# Mutating a nanobody against a response regulator receiver domain

The target is a response regulator receiver domain: MKVWAATRDSQVIDLLNTAIRMRWPNSGSLIVPDISDQEAPSQIKGCDLAIVDTCLDIVDANEIIHQIRRDSEVPVLALSNSKGDQGVTARALANGADDYIFKPVEIIELIFHIEAVAGIKHSARG

The starting nanobody, numbered sequentially along its chain, is: DVQLVESGGGSVQAGGSLRLSCAASGRTSGIRVMAWFRQAPGKEREFVVAIFIRSGGTSYADSVKGRFTISVDNAKDTVYLQMNSLKPEDTAVYYCAAVVRPPGTLRTFRYWGLGTQVTVSS

Predicted complex (target, then binder):
Amino acid sequence: MKVWAATRDSQVIDLLNTAIRMRWPNSGSLIVPDISDQEAPSQIKGCDLAIVDTCLDIVDANEIIHQIRRDSEVPVLALSNSKGDQGVTARALANGADDYIFKPVEIIELIFHIEAVAGIKHSARG
Amino acid sequence: DVQLVESGGGSVQAGGSLRLSCAASGRTSGIRVMAWFRQAPGKEREFVVAIFIRSGGTSYADSVKGRFTISVDNAKDTVYLQMNSLKPEDTAVYYCAAVVRPPGTLRTFRYWGLGTQVTVSS
Repeated sequence: MKVWAATRDSQVIDLLNTAIRMRWPNSGSLIVPDISDQEAPSQIKGCDLAIVDTCLDIVDANEIIHQIRRDSEVPVLALSNSKGDQGVTARALANGADDYIFKPVEIIELIFHIEAVAGIKHSARG
Repeated sequence: DVQLVESGGGSVQAGGSLRLSCAASGRTSGIRVMAWFRQAPGKEREFVVAIFIRSGGTSYADSVKGRFTISVDNAKDTVYLQMNSLKPEDTAVYYCAAVVRPPGTLRTFRYWGLGTQVTVSS
């Protein structure tokens, strides 16, 4: 399992590292890109899953999701800060996210969603 | 399977208004999100607005905030886009999109309409 995660949230990064090590101890890896570089779509080649944190403060998460979906079939899981901002969640899904989860994230919930989303074949893009 | 049919496009003078409709049919019970995108000649398709059907949670592109309003008729599986204070730069083909997650699955499907032309003259 090779996961690409666009986030600056150190708690999310630590949780992802723990989850991947627990579930895929021999074959798991996590890439956390430099979001300011804006070369995210080129870094995603060969990844099984992209995770995009919708709470980015420098780069529009929805633009990242859109670019990934335009150029790749890699599954996308969106992270959102709360249930209260359903508009942000709706836009993430519209731009190409396959599912979403809300922070704070429990590790078992995270592993479940990673497995479920990484196993999804994409709907045909038009 | 979900089918989307847009209507309400046309030609209008700058400052005018149009109302677009998108009717969803087929297996509509799994629709989570309805959205509008647009594509001007020679440009990439761009996001206009999305709405989470059950909660009404909405996100607009900055270029249309305050001028465009999305609304939902859940009884008819239809969304509307009220476009006010139209500008020549709003000229595009407007596409409806639906994000669907069928009951009992984690799979997400995305469906698109064929689009409706909006032309705004100076």

All structures and changes in binding described here come from computation, not measurement.

## 1. Gly57Ala

Gly57Ala, in the binder's CDR2, is predicted to be harmless. The glycine only grazes the target's Gln86, Gly87 and Ala90, while the added methyl rests against Gln86. Elsewhere, binder Arg107 gains a hydrogen bond to the backbone of target Lys121. These gains bring no clear advantage, so the starting design stays.

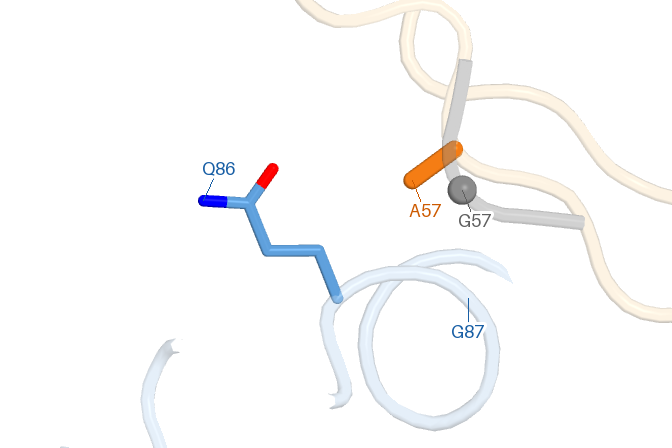
Gly57Ala beside Gln86 and Gly87, with the old residue in gray, the new one in orange and target residues in blue. Dashes in these pictures mark polar contacts in a single prediction; some don't hold up in repeat predictions, and the text doesn't count them.

## 2. Gly57Gln

Gly57Gln scores far below the starting design. The glycine lies close to the target helix carrying Gln86 and Gly87, but with glutamine the nanobody cannot be placed reliably. Since alanine is tolerated, I suspect there is room for a methyl and little more.

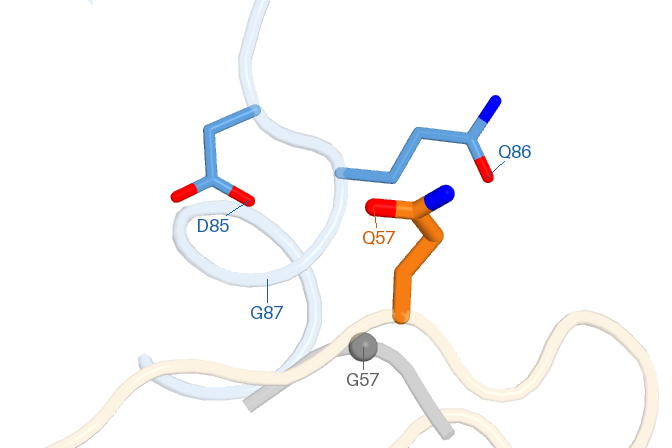
Gly57Gln with the target's Asp85, Gln86 and Gly87.

## 3. Val99Pro

Val99Pro, in CDR3, is predicted to be very harmful. The binder's valine makes a hydrophobic contact with target Leu93, whereas the mutant has no dependable binding geometry. Proline removes a backbone NH and restricts the chain, which may distort the base of the loop.

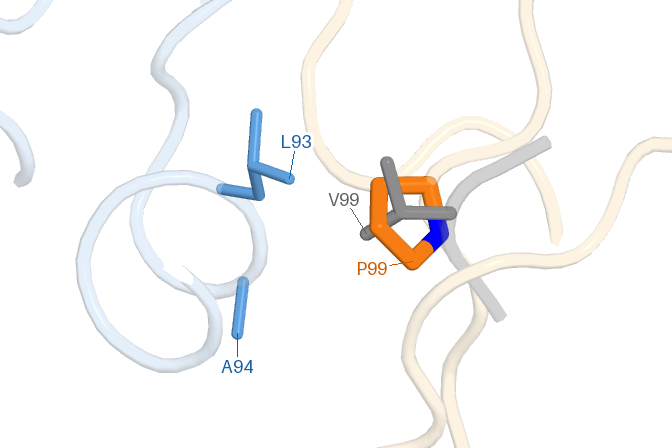
Val99Pro overlaid on the earlier design's pose, near target Leu93 and Ala94.

## 4. Thr108Ser

Thr108Ser, also in CDR3, is predicted to strengthen binding greatly. Like threonine, serine lies against target Asp98 and hydrogen-bonds to its backbone, but it adds a bond to Asp98 through its own main chain. Next door, binder Arg107 gains a hydrogen bond to the backbone of target Glu73 and contact with Pro75, though it also approaches the like-charged Arg69. Binder Arg32 loses its packing against target Tyr100.

Dropping the methyl branch while keeping the hydroxyl probably lets the loop seat better. This mutant becomes the best design so far.

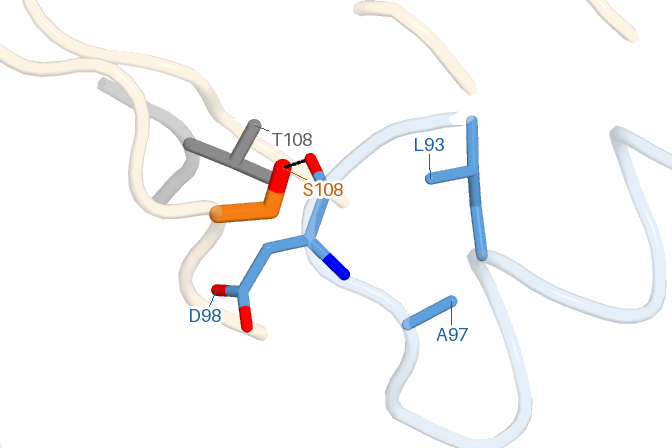
Thr108Ser with the target's Leu93, Ala97 and Asp98.

## 5. Gly57Ala with Ser108

Gly57Ala, now made alongside Ser108, scores level with the best design so far. Alanine again turns a glancing approach into contact with target Gln86, apparently too little to matter. Glycine is kept.

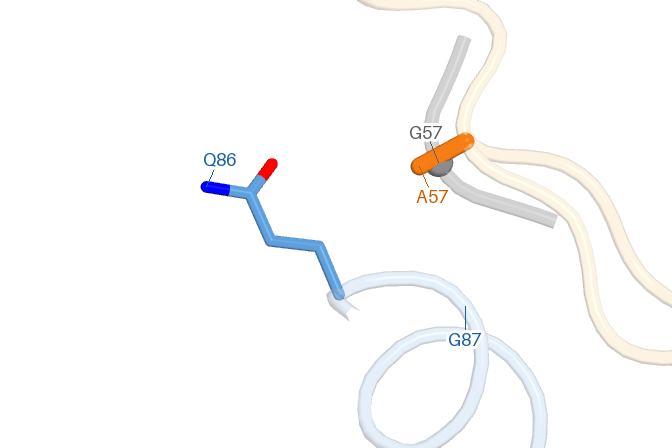
Gly57Ala next to target Gln86 and Gly87.

## 6. Arg107Ser

Arg107Ser is predicted to weaken binding severely. This CDR3 arginine forms a salt bridge with target Asp98, hydrogen-bonds to the Glu73 backbone and lies against Pro75 and Ile120. Serine has neither the charge nor the reach for that job, and the modelled complex becomes uncertain. Any relief of repulsion from target Arg69 seems a poor trade.

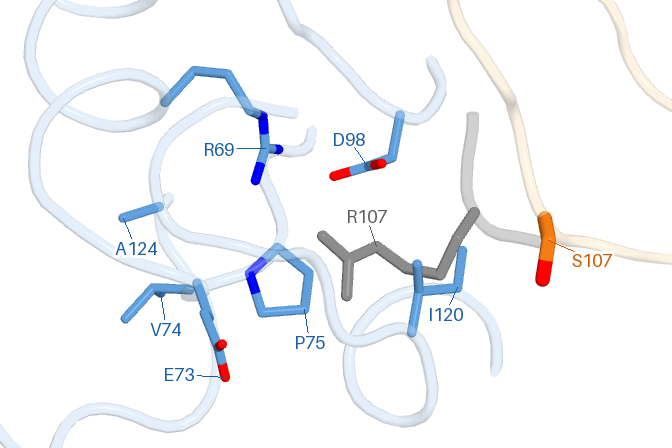
Arg107Ser among target residues including Arg69, Glu73, Pro75, Asp98 and Ile120.

## 7. Thr58Leu

Thr58Leu, in CDR2, underperforms the best design so far in silico. Both side chains merely brush target Gly87, so the contacts do not explain the drop. Threonine's β-branching may suit the nanobody's own strand better.

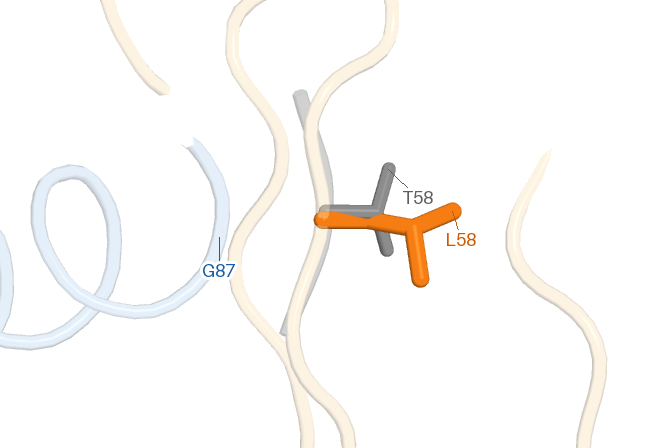
Thr58Leu near the target's Gly87.

## 8. Arg107Lys

Arg107Lys scores far below the best design so far. Lysine keeps the positive charge, yet no trustworthy pose emerges. Charge alone therefore seems insufficient: arginine's flat guanidinium can donate hydrogen bonds across a wider span, plausibly what it takes to engage target Asp98 and the Glu73 backbone together.

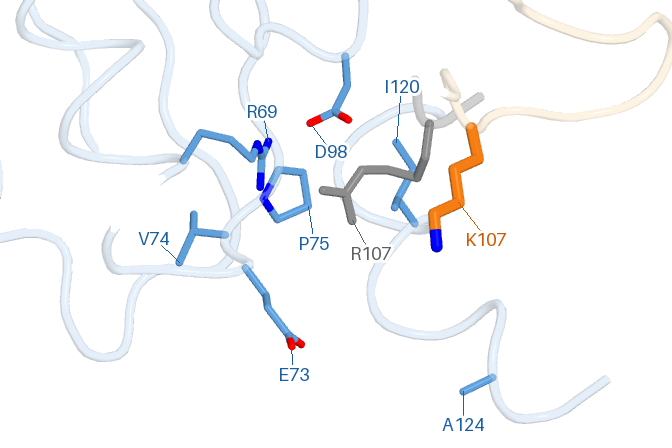
Arg107Lys with nearby target residues, including Arg69, Glu73, Pro75 and Asp98.

## 9. Arg107Gly

A large loss of binding is predicted for Arg107Gly. Of the arginine's network, only a faint contact with target Ile120 remains. Binder Ser108 also loses its packing and its own main-chain bond to target Asp98, while binder Arg110 moves away from target Arg69. This suggests that Arg107 helps hold the neighbouring stretch of CDR3 in place.

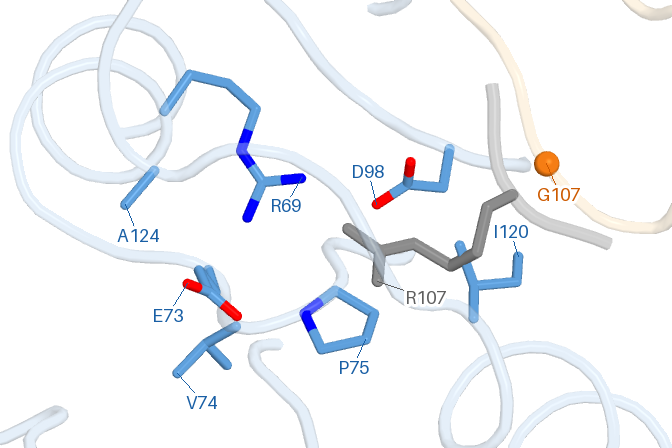
Arg107Gly and surrounding target residues, including Glu73, Pro75, Asp98 and Ile120.

## 10. Arg107Tyr

Arg107Tyr is predicted to be very harmful. A ring could in principle cover target Pro75 and Ile120, but it cannot reproduce the salt bridge to Asp98, and the nanobody's placement is left unresolved. Bulk looks no more able to replace arginine than charge alone.

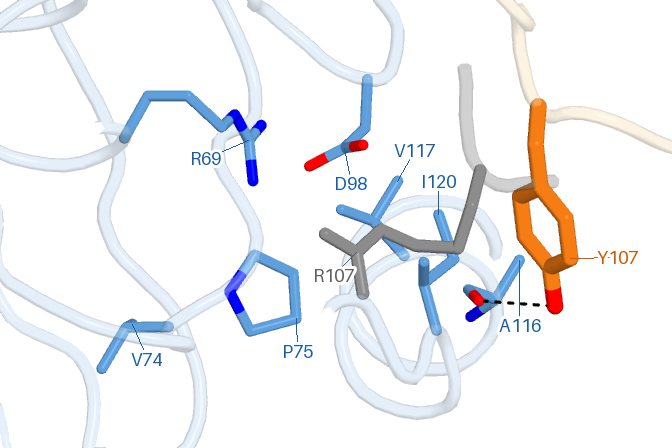
Arg107Tyr with target residues including Pro75, Asp98, Val117 and Ile120.

## 11. Ser108Arg

With Ser108Arg, binding is predicted to weaken. The arginine still bonds to the target's Asp98 backbone, and reaches Leu93 and forms a salt bridge with Asp99, but serine's main-chain bond is gone. Binder Arg101 loses its own bridge to Asp99, so one ion pair essentially replaces another. Binder Arg107 also leaves the target's Glu73 backbone and Arg69, and the net exchange appears unfavorable.

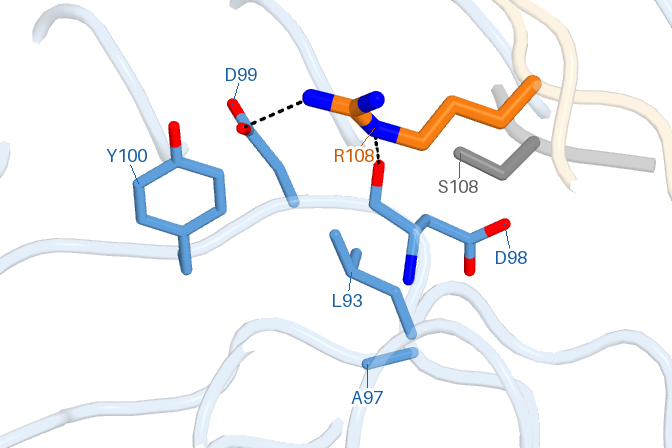
Ser108Arg beside target Leu93, Ala97, Asp98, Asp99 and Tyr100.

## 12. Ser108Tyr

Ser108Tyr is predicted to be harmless, with no clear gain. Tyrosine spreads over target Leu93, Asp98, Asp99 and Tyr100, and a backbone-to-backbone hydrogen bond links it to Asp98. The binder's Arg101 and Arg107 lose the same contacts as in the Ser108Arg mutant, but here the broad packing may compensate. Position 108 can evidently accommodate a large residue, although serine is retained.

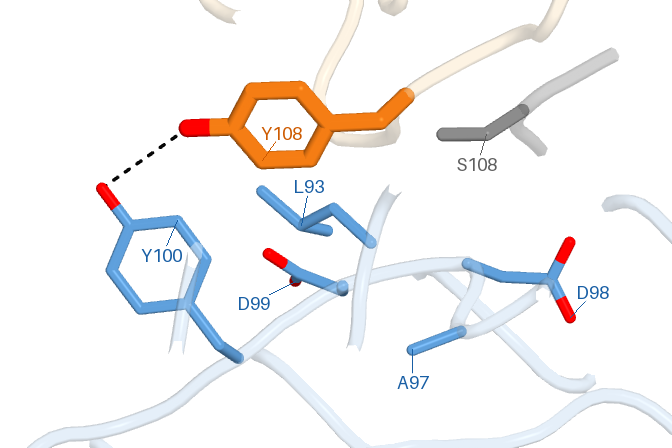
Ser108Tyr beside target Leu93, Ala97, Asp98, Asp99 and Tyr100.

## 13. Ser55Met

Ser55Met, in CDR2, underperforms by a wide margin in silico. The serine hydrogen-bonds to target Gln86, which methionine hardly reaches. The likely cost is a polar contact given up with no hydrophobic packing in return.

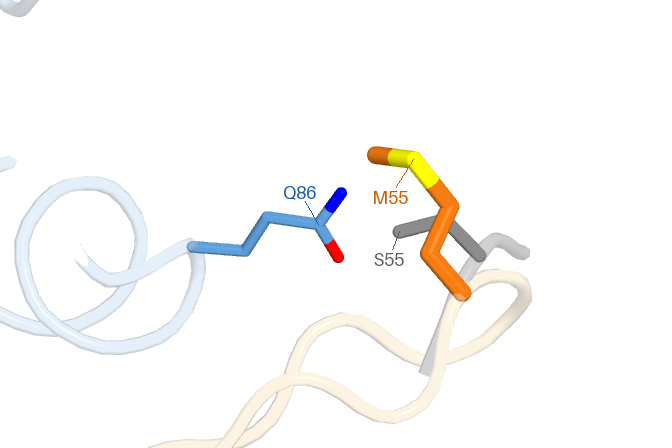
Ser55Met next to the target's Gln86.

## 14. Ser108Gln

Ser108Gln scores far below the best design so far. Glutamine bonds to the backbone of target Ala97 and gives up serine's hold on Asp98. Binder Arg101 picks up the Asp98 backbone, but Arg107 withdraws from target Glu73, Pro75 and Arg69. Given the tyrosine result, size alone is unlikely to be responsible; glutamine seems to disturb the loop without offering comparable packing.

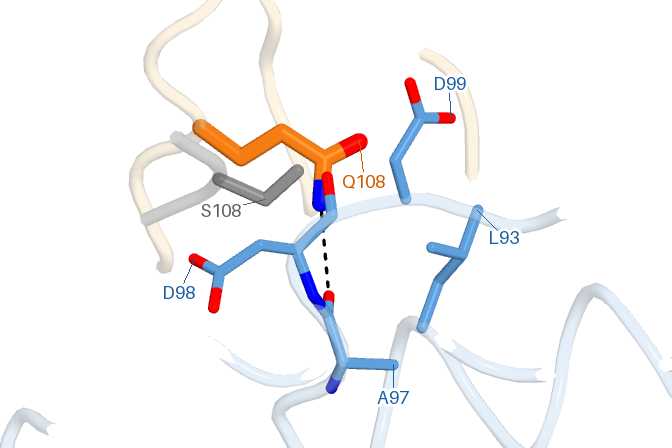
Ser108Gln with the target's Leu93, Ala97, Asp98 and Asp99.

## 15. Arg32Leu

Arg32Leu, in CDR1, is predicted to be harmful, though with some doubt. The arginine's salt bridge to target Asp99 disappears, and leucine finds no lasting partner. Binder Arg107 also loses its bond to the target's Glu73 backbone, and Ser108 its main-chain bond to Asp98. A positive side chain probably suits this acidic patch better.

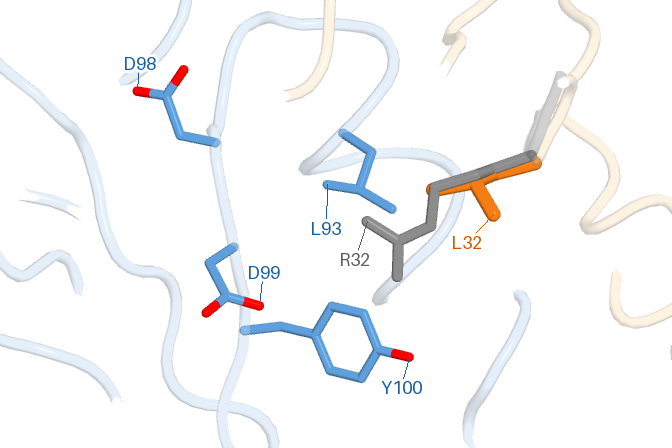
Arg32Leu near target Leu93, Asp98, Asp99 and Tyr100.

## 16. Leu106Phe

Leu106Phe, in CDR3, outperforms the best design so far in silico. Leucine contacts only target Ala116, whereas phenylalanine also reaches Phe112 and Val117. The larger ring likely buries more of this hydrophobic helix face, and the mutation is kept.

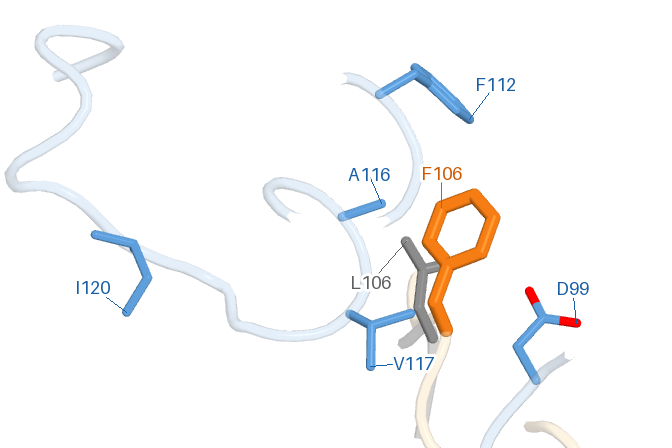
Leu106Phe with target residues including Phe112, Ala116 and Val117.

## What the target wants from a binder

The best design overall carries Thr108Ser and Leu106Phe. It scores far above the starting nanobody, and its interface is modelled with confidence.

Its sequence is: DVQLVESGGGSVQAGGSLRLSCAASGRTSGIRVMAWFRQAPGKEREFVVAIFIRSGGTSYADSVKGRFTISVDNAKDTVYLQMNSLKPEDTAVYYCAAVVRPPGTFRSFRYWGLGTQVTVSS

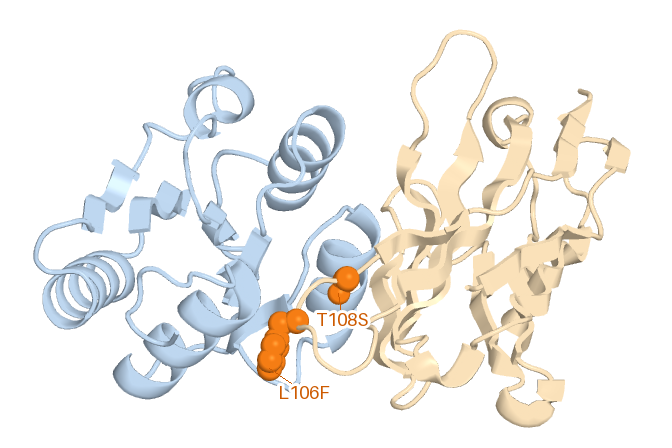
The final complex, with the target in pale blue, the binder in pale orange and the mutated side chains as orange spheres.

The predictions favor a CDR3 anchored around target Asp98. Binder position 107 needs arginine, pairing with Asp98 and reaching the Glu73 backbone even at the price of sitting near Arg69. At 108, serine's hydrogen bonds to Asp98 are preferred, with tyrosine a comparable alternative. At 106, an aromatic ring suits the target's Phe112, Ala116 and Val117. Target Asp99 is met by binder Arg32, which is probably worth keeping, and by Arg101.

On the target helix from Gln86 to Ala94, the predictions favor a small polar residue at binder position 55, glycine or alanine at 57, and valine at 99. Binder Val33, Phe37, Phe47, Ala50, Phe52 and Ser59 also cover this helix, while Glu44 pairs with target Arg70 and Arg110 bonds to the backbone of target Leu93 and Ala97. These latter positions, like Arg101, are not mutated here, so their importance is inferred from the model.

The predictions argue against replacing the binder's Arg107, even with lysine, and against threonine, arginine or glutamine at 108, proline at 99, methionine at 55, glutamine at 57 and leucine at 58. A new contact is best judged together with the neighbouring contacts it displaces.